A tryptophan in a surface loop was the most distinctive residue of this site on pyroglutamyl-peptidase I from Pentapetalae. Nearby, helices presented a mixture of hydrophobic and charged side chains to a 91-residue minibinder.

Target sequence: MGSEGPKSVTIHVTGFKKFHGVAQNPTETTVNSLKDFVKKRGLPAGVTLGSCTVLETAGEGGLPTLLKVIESESSSENSSNNGQVIWLHLGVNSGSTKFAIESLAVNEATFRCADELGWQPQRLPIVPEDGGINQARKTSCSAEGILEFLKKKGFEVTMSDDAGRFVCNYVYYHSLRFAEKKGHKSIFVHVPTFNRVNQETQMEFVVALLEAIASTC

Starting binder: SKLTLKELIKLAEKRLKVFRKLYKVRKKFEAKAEGMSGEEREEYLAAIKEFFNAKKNHVTDDTNITEAEIEKQFEKYRKARKEYGLSAEDN

This is the structural model for those sequences.
Amino acid sequence: MGSEGPKSVTIHVTGFKKFHGVAQNPTETTVNSLKDFVKKRGLPAGVTLGSCTVLETAGEGGLPTLLKVIESESSSENSSNNGQVIWLHLGVNSGSTKFAIESLAVNEATFRCADELGWQPQRLPIVPEDGGINQARKTSCSAEGILEFLKKKGFEVTMSDDAGRFVCNYVYYHSLRFAEKKGHKSIFVHVPTFNRVNQETQMEFVVALLEAIASTC
Amino acid sequence: SKLTLKELIKLAEKRLKVFRKLYKVRKKFEAKAEGMSGEEREEYLAAIKEFFNAKKNHVTDDTNITEAEIEKQFEKYRKARKEYGLSAEDN
């Protein structure tokens, strides 16, 4: 009874540009290489890699790009295949040695430093209409299923319910909101720097992550 | 909530336009600080930080604000800060 859902799954992937304190963002490198890497490795039948987009590491700088991709890909991909559409966001956590599957985003912007447009809000609701800064939006992806799949493949991965309160959480909260409106799904995964987990391993991880998402949707 | 995705995109683009204007003006003011030293420089940079964060936190969708208007508002803020002692606790 496991995969009784739609026959096709399209997964769109985003990453982030470099920012203060992170001269090389592994997610930018990964996202820019992903289409070529997947072409060589292949994906399971019924799984399609959609758009691959690198966002500015700024709350208000990244949001229009994200929304435009969501709008554009919703009208062309979803109507054609009548399948599931999933948004996978990748962001770097410089302090971690493990991949982290983020189960939720919180409606709070409290930036520990200024973003790339110089904005550093404190205790500001991301979407005031949703309620206060303690309001959360949870992924409708099976975070536990994705975690288990990746652990069986031997990856160092954990579950997280704290994506922080910086640009990653900001983007994730908006993505969860818009995915809900579109009948899509959204999930955020934090990755270590290349110094902790090299590029080859991170590319292998992302392909396995695409498989995990598709097998558990 | 009741806005279409296309309307939300337009709103986000308008907000970004204002954010880029604010950032451009902020960098211009920060460049002036390179000619300052000591307590004057520290107080000037603090005023910049406070003003531009407050502006960004309360950005409306109005894209009519010009760089000249932003500069005028900052100078008014600095004058008020000096006259009323509205310094952020940066002493």

The binder's first helix ran from target Phe178, past Leu67 and Pro64, to the loop bearing that tryptophan, Trp119, which its second helix also touched. All structures and binding outcomes described here were computed, and none was measured. Each variant was built from and compared with the best design so far, called the reference.

## Variant 1: E13F

E13F, in helix 1, left predicted binding about the same. Binder Glu13 had formed a salt bridge with target Lys68, whereas phenylalanine lay against that lysine and Pro64. The added nonpolar contact may have offset the lost charge pair.

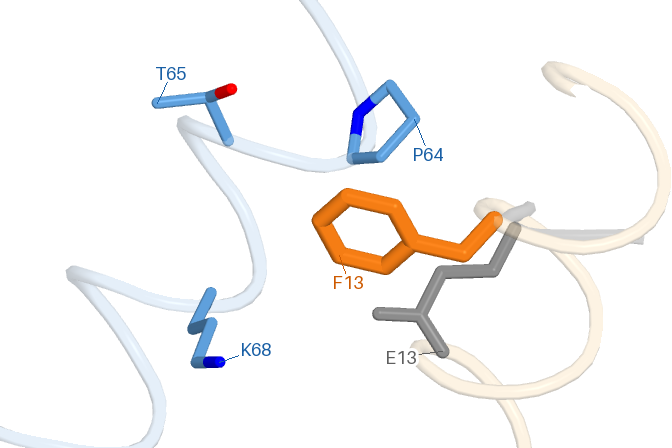
E13F is shown with the old side chain gray, the new one orange, and target Pro64, Thr65 and Lys68 blue. The close-ups each come from a single predicted structure, whose polar contacts are dashed; the text goes by what most predictions agree on, which may be fewer bonds.

## Variant 2: L8A

The helix 1 edit L8A was expected to enhance affinity and entered the reference. Alanine still touched target Phe178, as leucine had, and the backbone of binder Leu3 gained a hydrogen bond to target Lys181. A smaller side chain perhaps let this end of the binder settle closer.

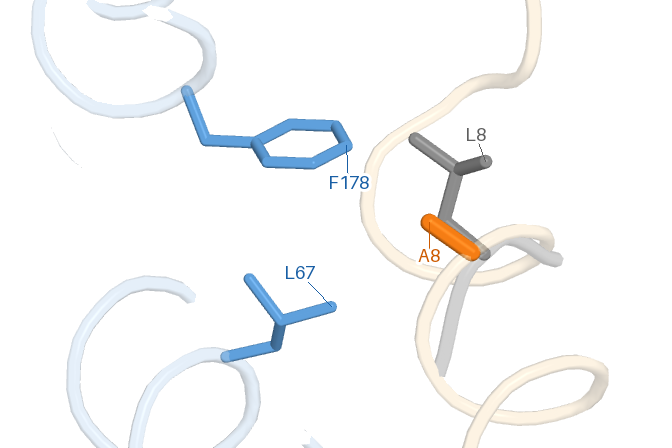
L8A is shown beside target Leu67 and Phe178.

## Variant 3: F19L

With F19L in helix 1, predicted binding was far weaker. Binder Phe19 had rested against target Glu60 and Trp119, but leucine reached only the glutamate. Binder Arg26 and Asn53 also lost their hydrogen bonds to the backbone of target Gly118 and Gln120, suggesting that the aromatic ring helped seat the binder along the whole loop.

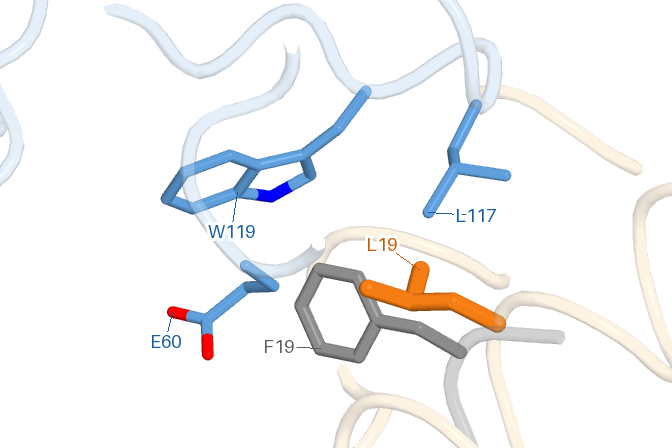
F19L appears with target Glu60, Leu117 and Trp119.

## Variant 4: Y23L

Y23L, farther along helix 1, made little difference to predicted affinity. Leucine kept the tyrosine's contact with target Leu117 and gave up the one with Gly118, which apparently contributed little.

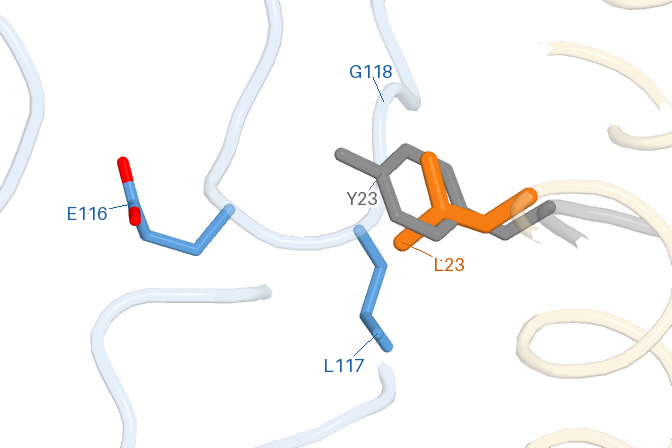
Target Glu116, Leu117 and Gly118 are drawn around Y23L.

## Variant 5: K56R

The modelled interface deteriorated with K56R in helix 2. Lysine had lain against target Trp119 and hydrogen-bonded to the backbone of Leu117. Arginine kept both contacts and added a bond to target Gly118, but binder Arg26 and Asn53 lost their bonds to the loop. The larger charged group may have displaced these neighbors.

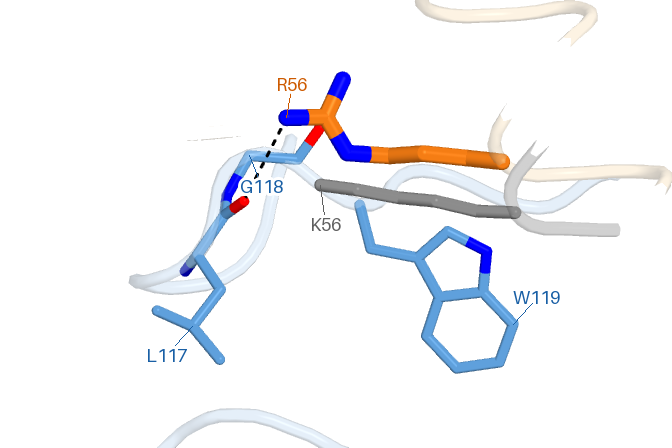
K56R is shown with target Leu117, Gly118 and Trp119.

## Variant 6: K6R

Predicted binding held steady after K6R, early in helix 1. Simple contact with target Glu71 became a salt bridge, but such pairs often gain little where water competes for the charges.

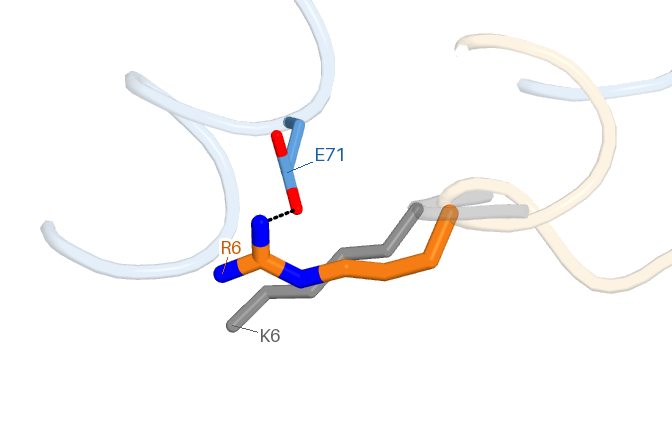
K6R appears beside target Glu71.

## Variant 7: I9F

I9F, in helix 1, had no clear effect on expected affinity. The ring kept isoleucine's contacts with target Leu67 and Lys68 while exchanging Glu71 for Pro64. Binder Glu13 lost its salt bridge, and the hydrogen bond to target Gly118 passed from binder Arg26 to Lys56. Gains and losses seemed to cancel.

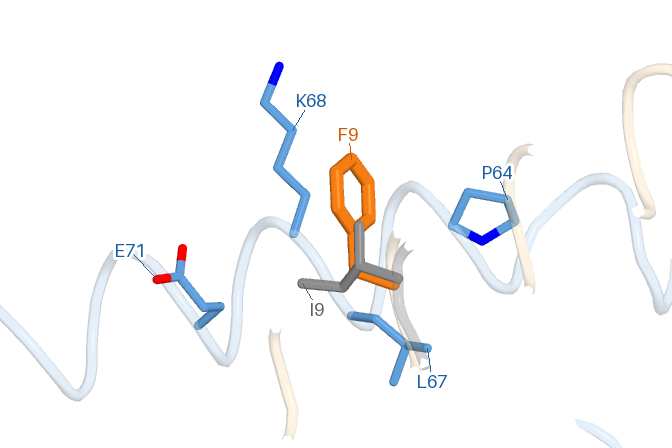
I9F is drawn among target Pro64, Leu67, Lys68 and Glu71.

## Variant 8: I9E and A12W

Together, I9E and A12W in helix 1 were expected to reduce affinity greatly. Binder Ile9 had touched target Leu67, Lys68 and Glu71, while binder Ala12 had fitted against target Leu63 and Pro64. The variant could not be placed reliably. A buried charge or an oversized ring could each have been responsible.

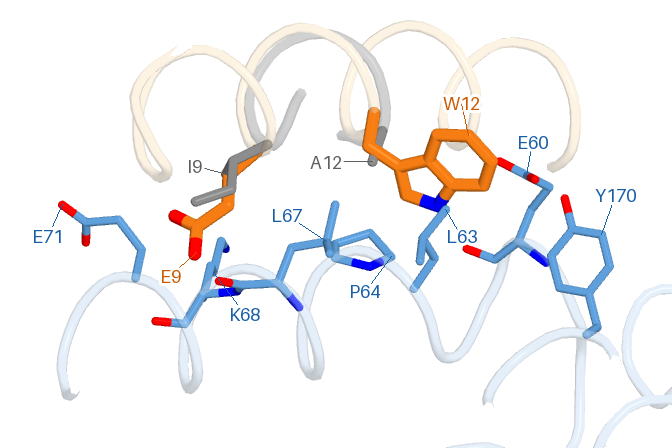
I9E and A12W are overlaid on the reference pose near target Leu63, Pro64, Leu67, Lys68 and Glu71.

## Variant 9: F19K

F19K made predicted binding much weaker. No dependable bound arrangement emerged, so the new contacts were unknown. A flexible, charged lysine was probably a poor substitute for the flat ring beside target Trp119, even with Glu60 nearby.

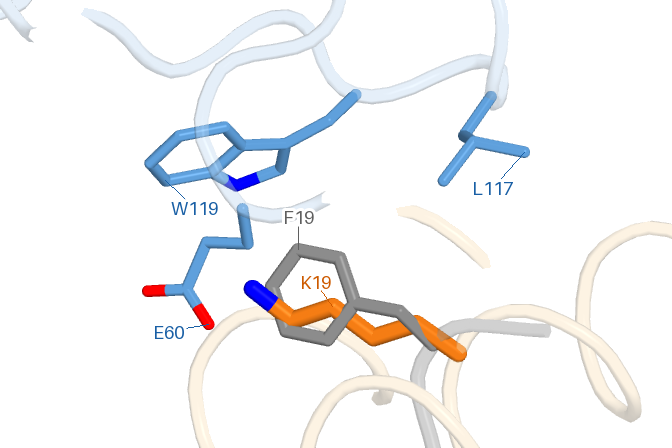
F19K is shown with target Glu60, Leu117 and Trp119.

## Variant 10: R20D and N57F

Combining R20D in helix 1 with N57F in helix 2 caused the modelled interface to deteriorate sharply. Binder Arg20 had paired with target Glu56, and binder Asn57 had hydrogen-bonded to target Trp119 and touched Leu124. Aspartate could repel the glutamate, and phenylalanine could not supply that bond. With the variant's placement uncertain and both edits present, neither could be singled out.

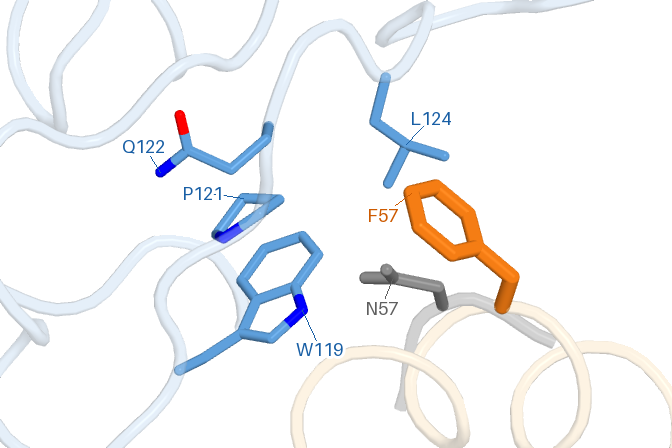
N57F is overlaid on the reference pose beside target Trp119, Pro121, Gln122 and Leu124.

## Variant 11: F19R

F19R was expected to reduce affinity. Arginine preserved contact with target Glu60 and Trp119 and added a salt bridge to the glutamate, but binder Asn53 let go of target Gln120. The flat guanidinium group may have partly imitated a ring, which would explain a smaller penalty than with leucine or lysine.

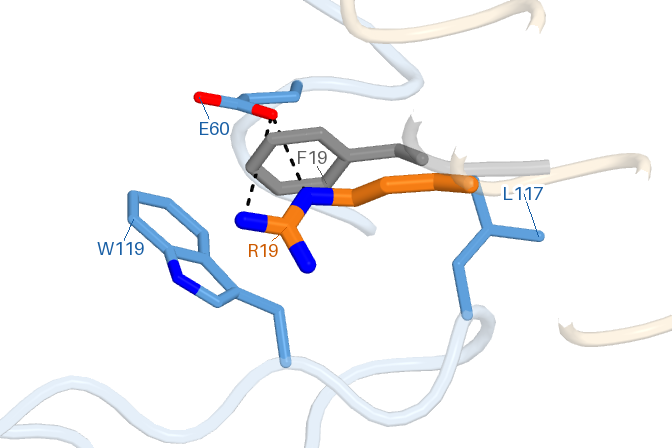
Target Glu60, Leu117 and Trp119 are drawn around F19R.

## Variant 12: K56M

The modelled interface improved with K56M, which joined L8A in the reference. Methionine gave up the hydrogen bond to target Leu117 but stayed against Trp119, and binder Phe19 now reached target Leu117. An uncharged side chain seemed to suit the tryptophan's surroundings better than lysine or arginine.

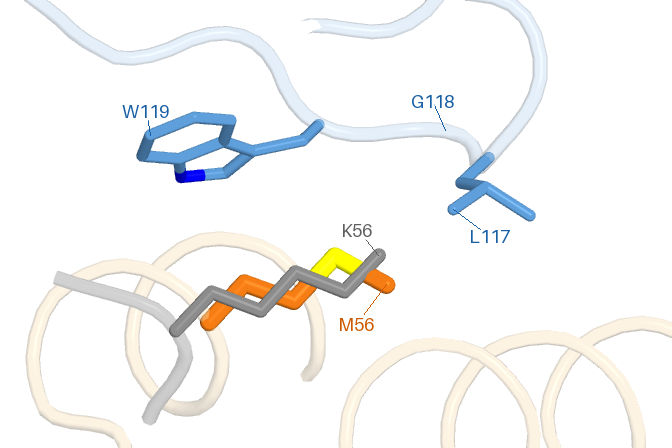
K56M appears with target Leu117, Gly118 and Trp119.

## Variant 13: R26Q

After R26Q, late in helix 1, predicted binding was essentially unchanged. The shorter glutamine only grazed target Gly118, and binder Phe19 slipped away from target Leu117. Arginine's hydrogen bond to the glycine backbone therefore appeared dispensable.

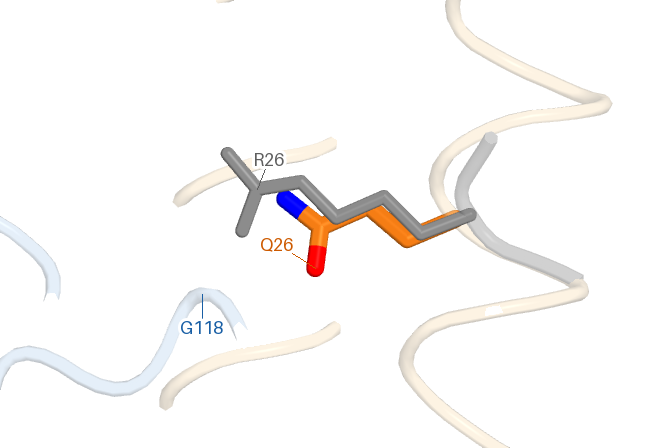
R26Q is shown beside target Gly118.

## Variant 14: E13Q and L16W

Predicted binding was weaker with E13Q and L16W in helix 1. Tryptophan kept leucine's contacts with target Gly61 and Pro64 and spread onto Ala58, Glu60 and Leu117. However, glutamine lacked the salt bridge to target Lys68, and binder Arg20 lost its own to target Glu56. Broader contact apparently failed to repay these losses, although the edits were not tested separately.

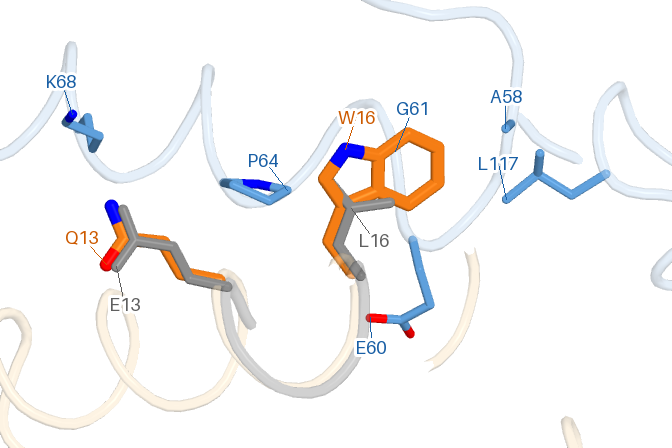
E13Q and L16W are drawn with target Ala58, Glu60, Gly61, Pro64, Lys68 and Leu117.

## Variant 15: N57I

N57I was expected to reduce affinity severely. Isoleucine could not replace the asparagine's hydrogen bond to target Trp119 and found no lasting contact. Binder Arg26 and Asn53 lost their bonds to the loop too, suggesting that the small amide helped align this region.

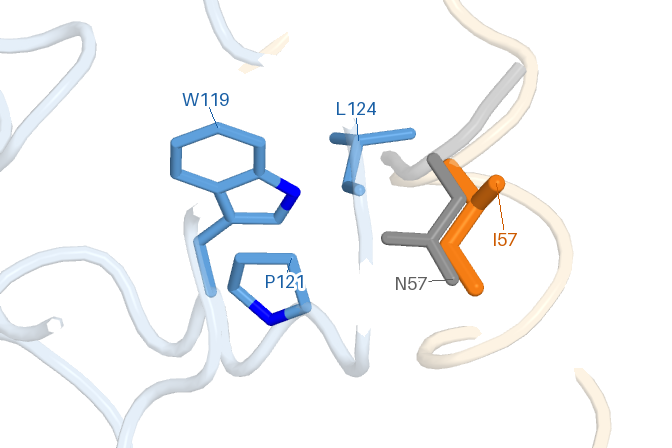
N57I appears near target Trp119, Pro121 and Leu124.

## Variant 16: L16A and Q73G

With L16A in helix 1 and Q73G in helix 3, predicted binding was stronger, and both edits were carried forward. Alanine still touched target Pro64 but vacated Gly61, whose backbone accepted a hydrogen bond from binder Arg20. Binder position 73 had no persistent target contact before or after. Making room for the arginine was a plausible explanation, but neither edit was isolated.

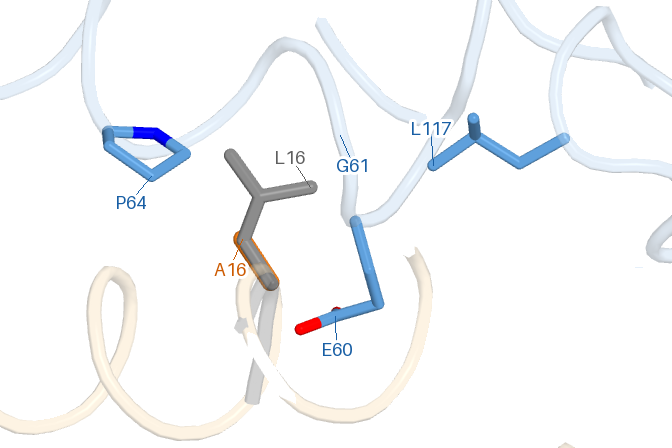
L16A is shown with target Glu60, Gly61, Pro64 and Leu117.

## Variant 17: A8L and N53Q

A8L in helix 1 and N53Q in helix 2 left expected affinity about level, so the reference stood. Leucine, like alanine, touched target Phe178. Glutamine retained the contacts with target Gln120, adding a backbone hydrogen bond to Gly118 and contact with Trp119. These may have offset a cost of restoring leucine, though the pair could not establish that.

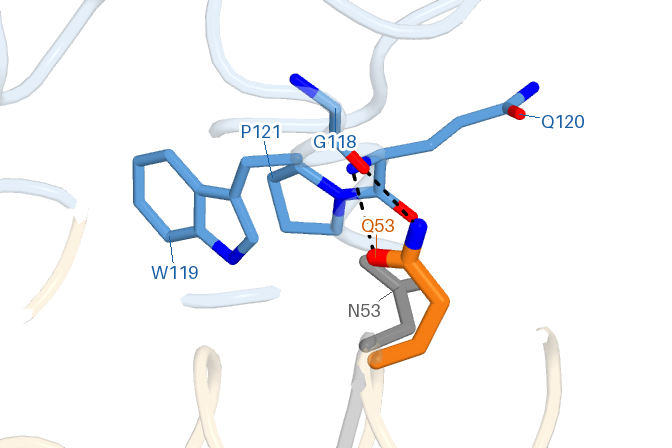
N53Q is drawn beside target Gly118, Trp119, Gln120 and Pro121.

## The resulting design

The best design carried L8A, L16A, K56M and Q73G. Its interface was modelled with confidence, and its predicted binding was far stronger than that of the starting binder.

Final binder: SKLTLKEAIKLAEKRAKVFRKLYKVRKKFEAKAEGMSGEEREEYLAAIKEFFNAKMNHVTDDTNITEAEIEKGFEKYRKARKEYGLSAEDN

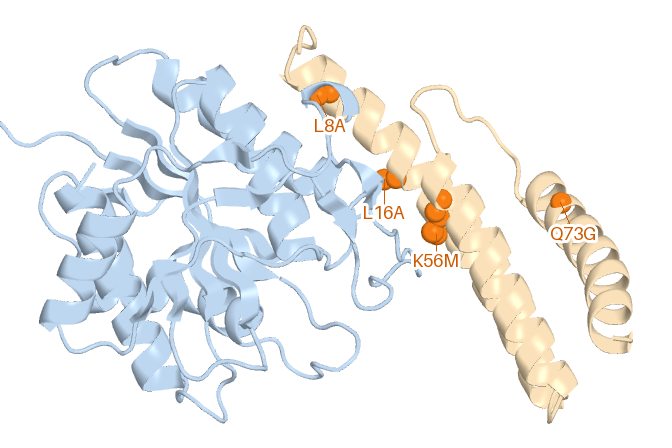
The final complex is shown with the target pale blue, the binder pale orange, and side chains that differ from the start as orange spheres.

Around target Trp119, the predictions favored a binder with an aromatic ring at position 19, an uncharged methionine at 56 and a hydrogen-bonding asparagine at 57. They also appeared to favor an amide at 53, whose bond to target Gln120 vanished in several poorer variants. Along binder helix 1, the preferred pattern had hydrophobic Leu5 and Ile9 near target Leu67, small residues at binder positions 8 and probably 12 and 16, and binder Arg20 paired with target Glu56. Binder positions 6, 13, 23 and 26 tolerated the single edits tried, and position 9 accepted a ring.

The predictions disfavored aliphatic or charged replacements at binder position 19, arginine at 56 and hydrophobic residues at 57. On the less certain evidence of paired edits, they also argued against acidic residues at 9 or 20 and tryptophan at 12 or 16.